The surface this binder covers on acyl carrier protein, from the Terrabacteria group, is mostly helical. Exposed valines sit among polar side chains, with a lysine at one end, acidic residues at the other, and a tyrosine and a methionine alongside.

The target's sequence is: MNEFQEEVVDILKNKAAEIFGVDAATLSEKTSFVDDLHAKSVNIVQFASALEDEYEVEVPYMELNKMATFADAAQFIDDKLSM

The starting design is a 94-residue minibinder: SEEEVKGMSPEEAAERTKPKLEKAEEIEEAAEVFRVPGGARGVVYVFALYADMLEGEDPEEAIEIILEDYPEENREALKAALEEIVEFIKRLLQ

A model of the two together, with the target as the first chain:
């Protein structure tokens, strides 16, 4: 994982702490939206909105919903900004 | 069981999203008809509410989550709109 992707993961960890009341330090790039956080569709929109606000890009709910882990989401954002 | 997406193949992921896409136009129109505030983000939240209801989630819990992203002054009106949309979705799913 590169330095930029580490920054994206940190944003996702902090947002997860806000949404679910968990300690961000317990989370990592391997954290699963569904298996670890039990995220519902409305929660995926919350994550997508946080990423859109931070990076000023569109993060369609249907695209983010396909991502299993924070690392997958960070890769998606990295790919989107490298175009 | 089918709610889990971790380790899912692209074909399996596409199959799980197909039913959600089939009603996208109706859901988008409902957000306009019931005057959900927030523009495009509001429409996406209405779609996410629909998606959670398809998975058997409690719509009251989903509504409370949506409301937290809105300023306090907007929440009473938004809650009323989302409750109307829940009733519309229930009829759509019959």
């Amino acid at each position: 994982m590169n330095e930029f992707q580490e920054e994206v993961v940190d944003i996702l960890k902090n947002k997860a702490a806000e949404i679910f009341g968990v300690d961000a330090a317990t989370l990592s790039e391997k954290t699963s939206f569904v298996d670890d956080l039990h995220a519902k569709s409305v929660n995926i929109v919350q994550f997508a909105s946080a990423l859109e606000d931070e990076y000023e890009v569109e993060v369609p709910y249907m695209e983010l919903n396909k991502m299993a882990t924070f690392a997958d989401a960070a890769q998606f954002i990295d790919d989107k900004l490298s175009m | 069981s089918e709610e889990e997406v971790k380790g899912m193949s692209p074909e399996e992921a596409a199959e799980r999203t197909k039913p959600k896409l089939e009603k996208a136009e109706e859901i988008e129109e409902a957000a306009e008809v019931f005057r959900v505030p927030g523009g495009a983000r509001g429409v996406v939240y209405v779609f996410a509410l629909y998606a959670d209801m398809l998975e058997g989630e409690d719509p009251e819990e989903a509504i409370e989550i949506i409301l937290e992203d809105y300023p306090e002054e907007n929440r009473e009106a938004l809650k009323a709109a989302l409750e109307e949309i829940v009733e519309f979705i229930k009829r759509l799913l019959q």

All structures and binding effects here are computed rather than measured, with each outcome reflecting how a prediction model judges the interface. Every trial makes its swaps in the running best binder and is compared with it.

The first trial is Tyr45→Phe + Asp69→Glu. Tyr45, on the binder's third helix, rests against target Val45, while Asp69, on the fourth, has no steady partner. The calculation strongly favors the pair, which becomes the running best. Phe45 now touches target Val42, Val45 and Gln46, and Glu69 hydrogen-bonds to Gln46. A ring without a hydroxyl may suit the valines, and a longer acid may reach the glutamine more easily, but their shares cannot be separated.

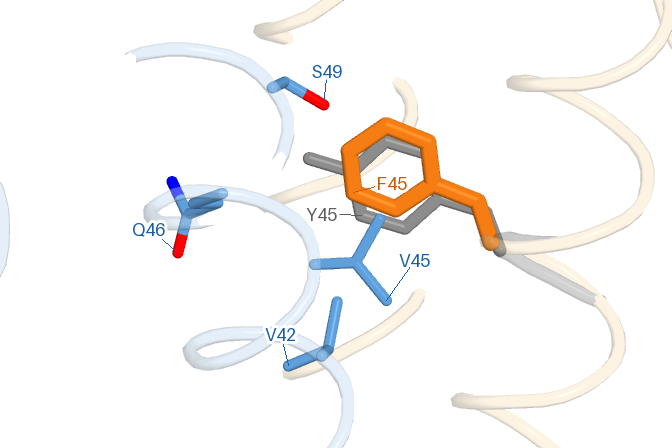
Tyr45→Phe beside target Val42, Val45, Gln46 and Ser49, with the old side chain gray, the new one orange and target residues blue. The close-ups each come from a single predicted structure, whose polar contacts are dashed; the text follows the consensus of the predictions, so the two can differ.

Next, Phe47→Leu + Glu69→Arg changes a third-helix ring lying against target Tyr61 and Met62, along with the acid bonded to target Gln46. Binding is predicted to weaken greatly, and the swaps are dropped. The binder cannot be placed reliably, so its contacts offer no explanation.

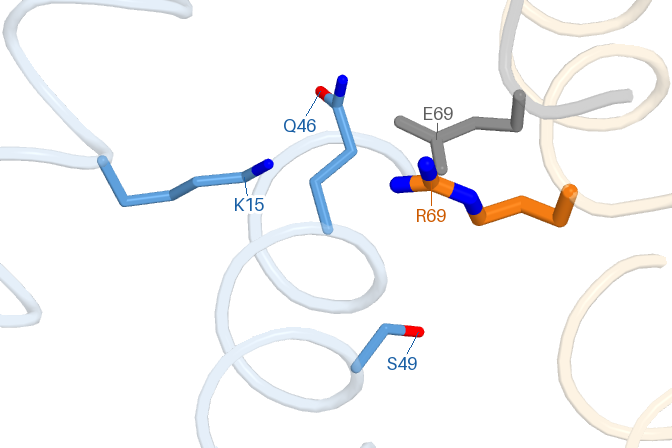
Glu69→Arg near target Lys15, Gln46 and Ser49.

In Glu4→Lys + Lys6→Arg + Phe47→Pro, two loop residues near target Asp35 change together with that same ring. This variant is expected to be a much weaker binder. It shifts on the target, neither loop residue holds a contact, and Pro47 touches Tyr61 but not Met62. Proline lacks a backbone NH and may distort the third helix.

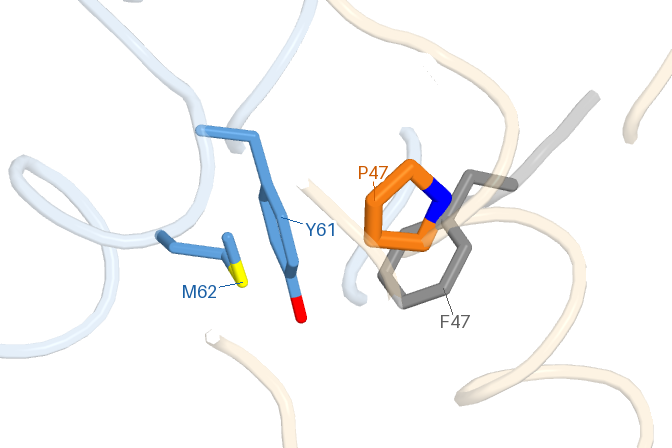
Phe47→Pro beside target Tyr61 and Met62.

Glu3→Tyr + Phe47→Gln + Ile65→Asn again replaces the ring, this time with a loop residue that grazes target Val34 and a fourth-helix residue covering target Val42 and Gln46. The set is heavily disfavored by the calculation. No dependable binding position emerges, though making two hydrophobic contact residues polar is a plausible cost.

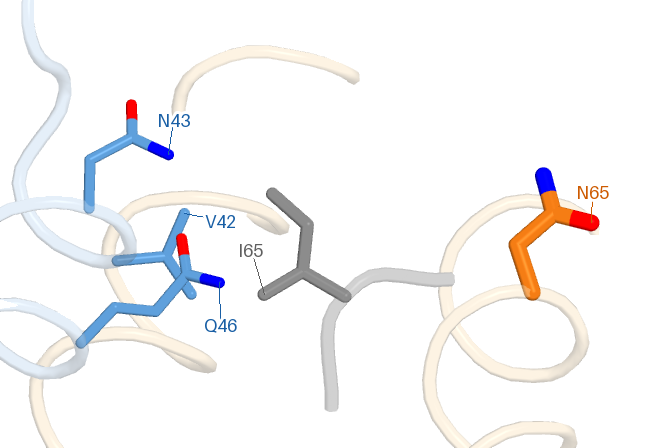
Ile65→Asn, laid onto the earlier pose, with target Val42, Asn43 and Gln46.

Val5→Ala + Phe45→Leu trims a loop residue touching target Val34 and replaces the ring over target Val42, Val45 and Gln46. The prediction is for far weaker binding. Ala5 loses its contact and Leu45 keeps only Val45, which suggests that leucine is too small to span this patch.

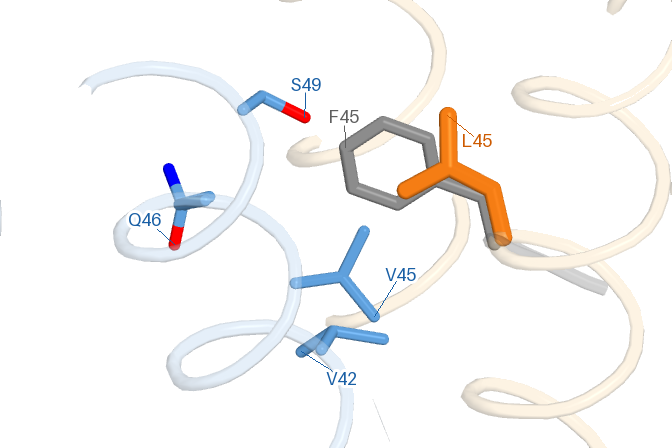
Phe45→Leu among target Val42, Val45, Gln46 and Ser49.

Then comes Val5→Leu + Arg41→Lys + Ile63→Met. Val5 touches target Val34, Ile63 has no regular partner, and Arg41, on the third helix, hydrogen-bonds to target Ser49 and forms salt bridges with target Glu52 and Asp53. The calculation disfavors the combination. The binder shifts, Leu5 loses its contact, and Lys41 keeps the hydrogen bond but neither bridge. Lysine's compact amine probably cannot serve as many partners as arginine's broad guanidinium group.

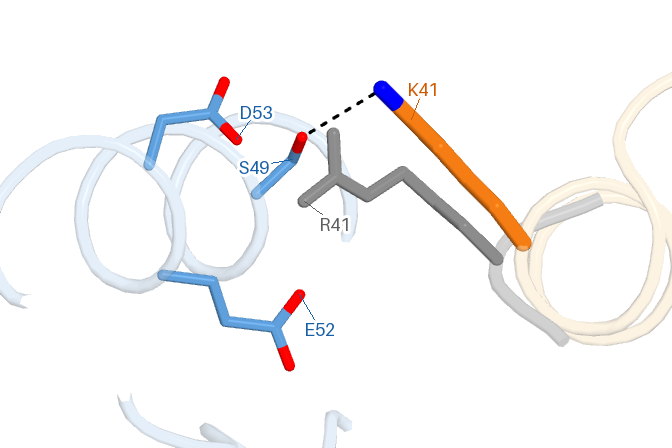
Arg41→Lys facing target Ser49, Glu52 and Asp53.

Glu32→Arg + Val44→Lys + Phe47→Leu alters a second-helix residue with no steady contact, a third-helix valine against target Val45 and Tyr61, and the ring on target Tyr61 and Met62. Binding is predicted to strengthen, and all three swaps join the running best. In a shifted pose, Lys44 preserves the valine's contacts and adds a salt bridge to target Glu52, while binder Leu47 and Leu21 both meet Tyr61. Lysine's greasy stem and charged tip seem well matched to this spot, though no swap is isolated. Leucine at 47 is evidently tolerable in this company.

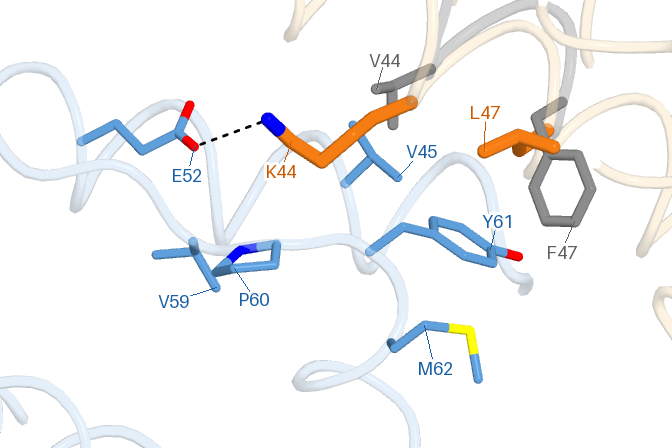
Val44→Lys + Phe47→Leu with target Val45, Glu52, Tyr61 and Met62.

Arg41→Lys + Lys44→Thr changes both binder residues that pair with target Glu52. A much weaker binder is expected. As the pose shifts, Lys41 holds target Ser49 and Asp53, and Thr44 still touches target Val45 and Tyr61. Neither bridges to Glu52, a likely source of the loss.

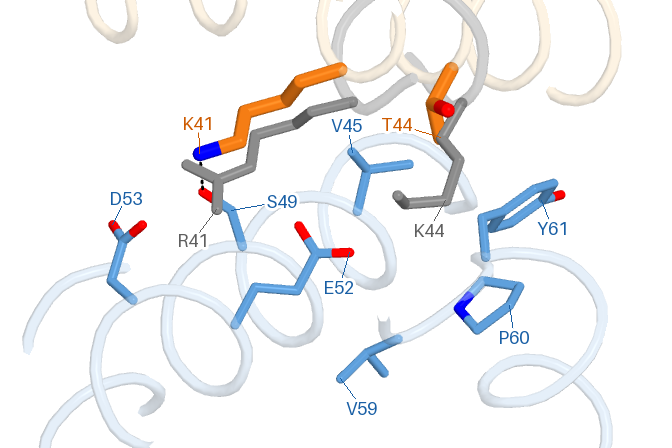
Arg41→Lys + Lys44→Thr near target Val45, Ser49, Glu52, Asp53 and Tyr61.

Farther along the third helix, Ala48→Ile + Leu49→Glu replaces an alanine tucked against target Ser41 and Val42 and a leucine that just brushes Val42. The calculation strongly disfavors this pair and finds no convincing placement for it. Branched isoleucine may not fit where alanine does, and glutamate would bring a charge close to the valine.

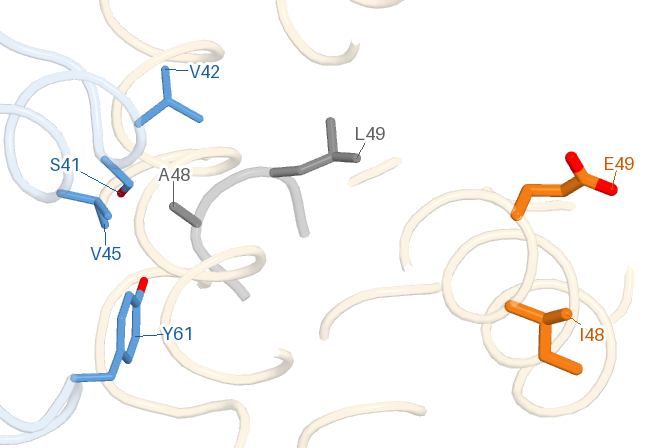
Ala48→Ile + Leu49→Glu, overlaid on the earlier pose, with target Ser41, Val42, Val45 and Tyr61.

Leu47→Glu + Leu49→Trp exchanges the leucine on target Tyr61 and the one at the edge of target Val42. Predicted binding weakens sharply. The model cannot settle on an arrangement, so it is only a guess that charge beside the tyrosine ring, or tryptophan's bulk, is responsible.

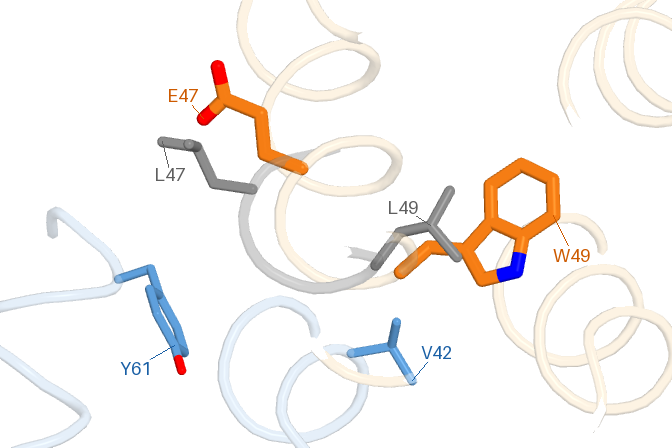
Leu47→Glu + Leu49→Trp with target Val42 and Tyr61.

Leu47→Met + Asp52→Asn pairs another change at target Tyr61 with one farther down the third helix. Binder Asp52 sits against target Lys40 and Ser41, hydrogen-bonding to the Ser41 side chain and the backbone of Ser41 and Val42. The variant is expected to bind far more weakly. Met47 reaches both Tyr61 and Met62 on the target, but Asn52 loses the hydrogen bonds. A charged carboxylate is probably the better acceptor for this cluster of donors, despite asparagine's similar shape.

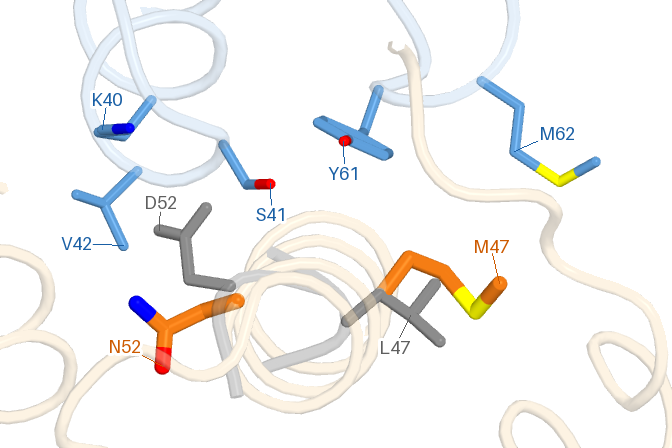
Leu47→Met + Asp52→Asn beside target Lys40, Ser41, Val42, Tyr61 and Met62.

With Phe45→Leu + Leu47→Val, the side chain on target Val45 and Gln46 shrinks, as does the one on target Tyr61. This is disfavored by a wide margin in the calculation. Val47 still meets Tyr61, but Leu45 again touches only Val45, adding to the suspicion that the ring's breadth matters.

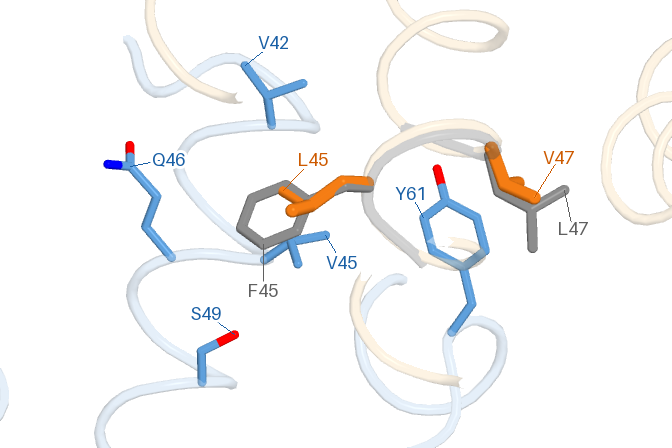
Phe45→Leu + Leu47→Val among target Val42, Val45, Gln46 and Tyr61.

Two binder loops change in Leu21→Tyr + Glu57→Trp. Leu21 leans on target Tyr61, and Glu57 forms a salt bridge with target Lys40. Predicted binding is about the same, so the running best stands. Tyr21 only skims target Met62 and Asn65, while Trp57 lies against Lys40. Binder Glu61 picks up a bridge to that lysine, perhaps making up for the lost one.

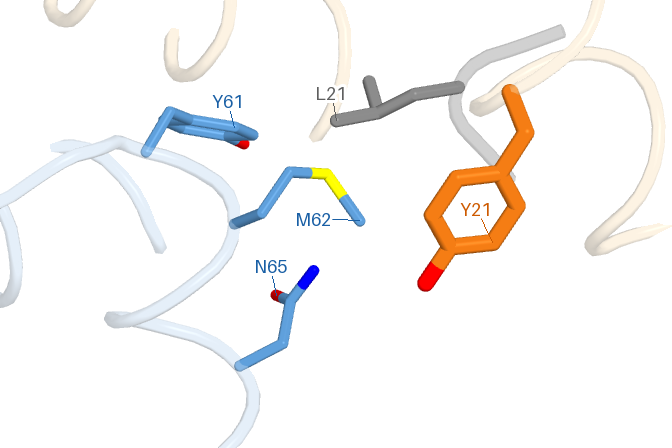
Leu21→Tyr near target Tyr61, Met62 and Asn65.

Ala48→Glu + Ala51→Glu replaces two third-helix alanines, the first against target Ser41 and Val42, the second lightly touching target Ser41 and Tyr61. The swaps are predicted to weaken binding severely. There is no trustworthy complex to inspect, but as with isoleucine, a larger residue at 48 may crowd the target.

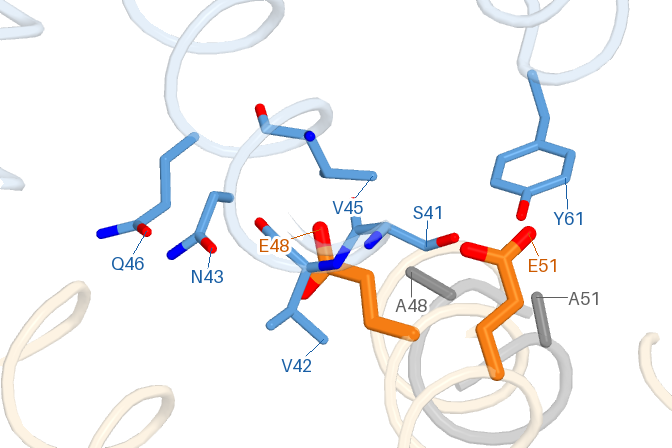
Ala48→Glu + Ala51→Glu, set on the earlier pose, with target Ser41, Val42, Val45 and Tyr61.

Asp52→Leu + Glu69→Pro changes the acid bonded to target Ser41 and Val42 and the acid bonded to target Gln46. The calculation disfavors it heavily, leaving the binder's position uncertain. Neither new side chain can hydrogen-bond, and proline might also disturb the fourth helix.

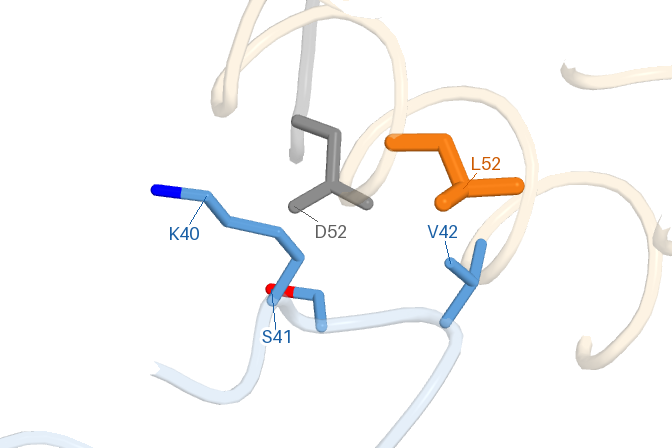
Asp52→Leu, laid onto the earlier pose, beside target Lys40, Ser41 and Val42.

Tyr70→Phe + Glu83→Lys involves a binder loop and the fifth helix, where neither residue steadily touches the target. The result is expected to be a stronger binder and becomes the running best. The new residues make no steady contact either, although binder Lys20 now meets target Met62 and binder Ile66 meets target Val42. The effect may be indirect, and the contacts do not show how it arises.

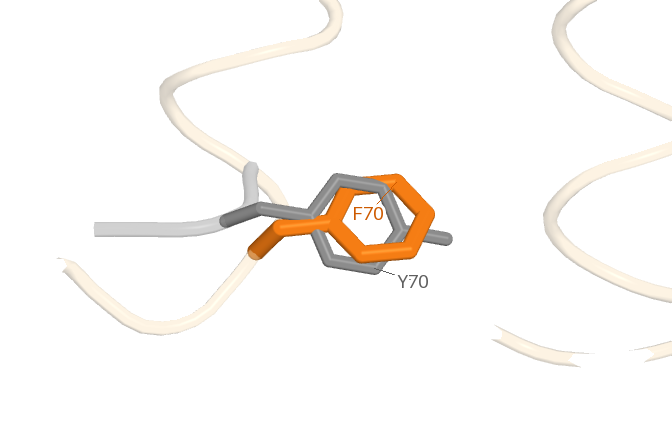
Tyr70→Phe, with no target residue close enough to draw.

In Arg16→Ser + Leu49→Met + Glu57→Asn, the first-helix arginine has no steady partner, the leucine grazes target Val42, and the glutamate pairs with target Lys40. The calculation shows no real preference, and the swaps are not kept. Met49 remains at the fringe, and Asn57 touches Lys40 without a salt bridge, again suggesting that this charge pair is dispensable.

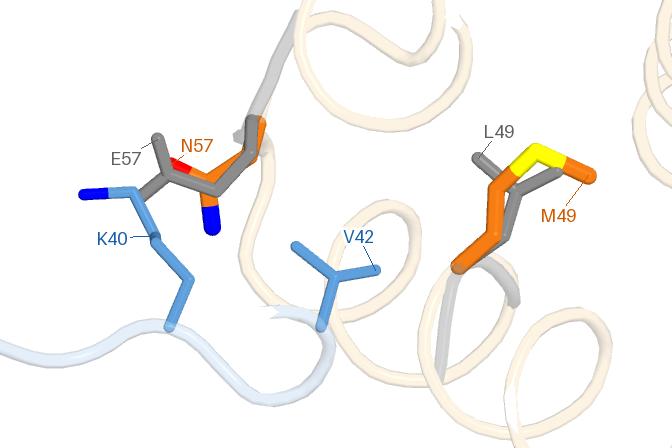
Leu49→Met + Glu57→Asn near target Lys40 and Val42.

Phe45→Trp + Asp52→Trp enlarges the ring on target Val45 and Gln46 and replaces the acid bonded to target Ser41 and Val42. Weaker binding is predicted. Trp45 adds a contact with Val42, and Trp52 touches target Lys40, Val42 and Asn43, with a backbone hydrogen bond to Ser41. However, the binder shifts and its Arg41 loses part of its hold on target Ser49. The added packing apparently does not repay the lost polar contacts.

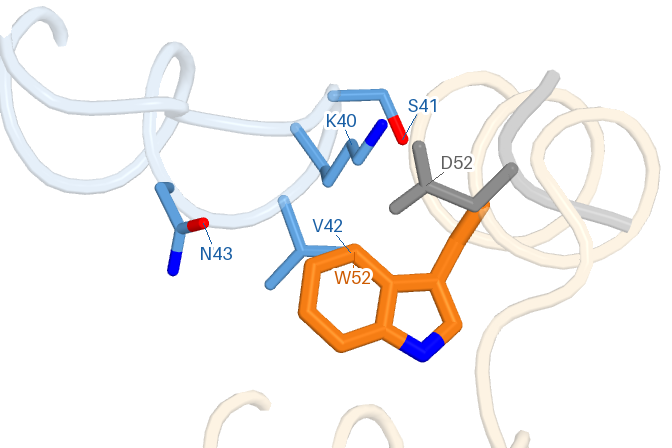
Asp52→Trp among target Lys40, Ser41, Val42 and Asn43.

Glu12→Met + Arg41→Lys + Lys44→His changes a first-helix residue without steady contacts, the arginine on target Ser49, Glu52 and Asp53, and the lysine on target Val45, Tyr61 and Glu52. This set is disfavored by the calculation. Lys41 hardly reaches Ser49 and His44 keeps only Val45. Histidine is shorter than lysine and mostly neutral, and the missing salt bridges at both positions probably explain the decline.

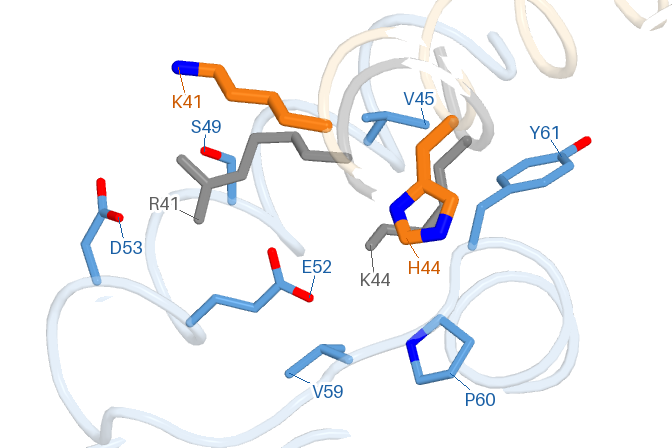
Arg41→Lys + Lys44→His with target Val45, Ser49, Glu52, Asp53 and Tyr61.

The best design overall carries Glu32→Arg + Val44→Lys + Tyr45→Phe + Phe47→Leu + Asp69→Glu + Tyr70→Phe + Glu83→Lys. Its interface is modelled with confidence, and it is expected to be a much stronger binder than the starting design.

Its sequence is: SEEEVKGMSPEEAAERTKPKLEKAEEIEEAARVFRVPGGARGVKFVLALYADMLEGEDPEEAIEIILEEFPEENREALKAALKEIVEFIKRLLQ

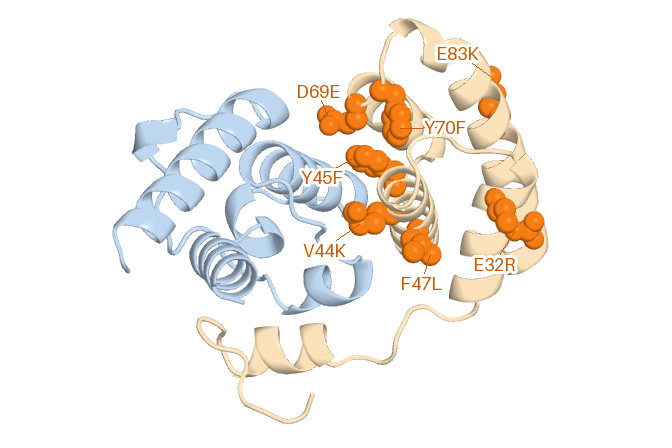
The whole final complex, with the target pale blue, the binder pale orange and side chains that differ from the start as orange spheres.

The predictions favor an interface carried by the binder's third helix, although swaps always come in groups, so each preference is an inference. At one end, they favor long positive side chains, Arg41 and Lys44, facing the acidic patch of target Glu52 and Asp53. In the middle, they favor Phe45 over target Val45 and Gln46, a hydrophobic residue such as Leu47 on target Tyr61, and a small Ala48 against target Ser41 and Val42. At the other end, binder Asp52 accepts hydrogen bonds from that same serine and valine. The fourth helix lends support, with Ala62, Ile65 and Ile66 around target Val42 and Glu69 bonded to target Gln46.

Binder positions 21 and 57 appear more forgiving. The swaps to avoid, by these predictions, are lysine at 41, threonine or histidine at 44, leucine at 45, proline or polar residues at 47, bulky residues at 48, and any that give up the carboxylate at 52.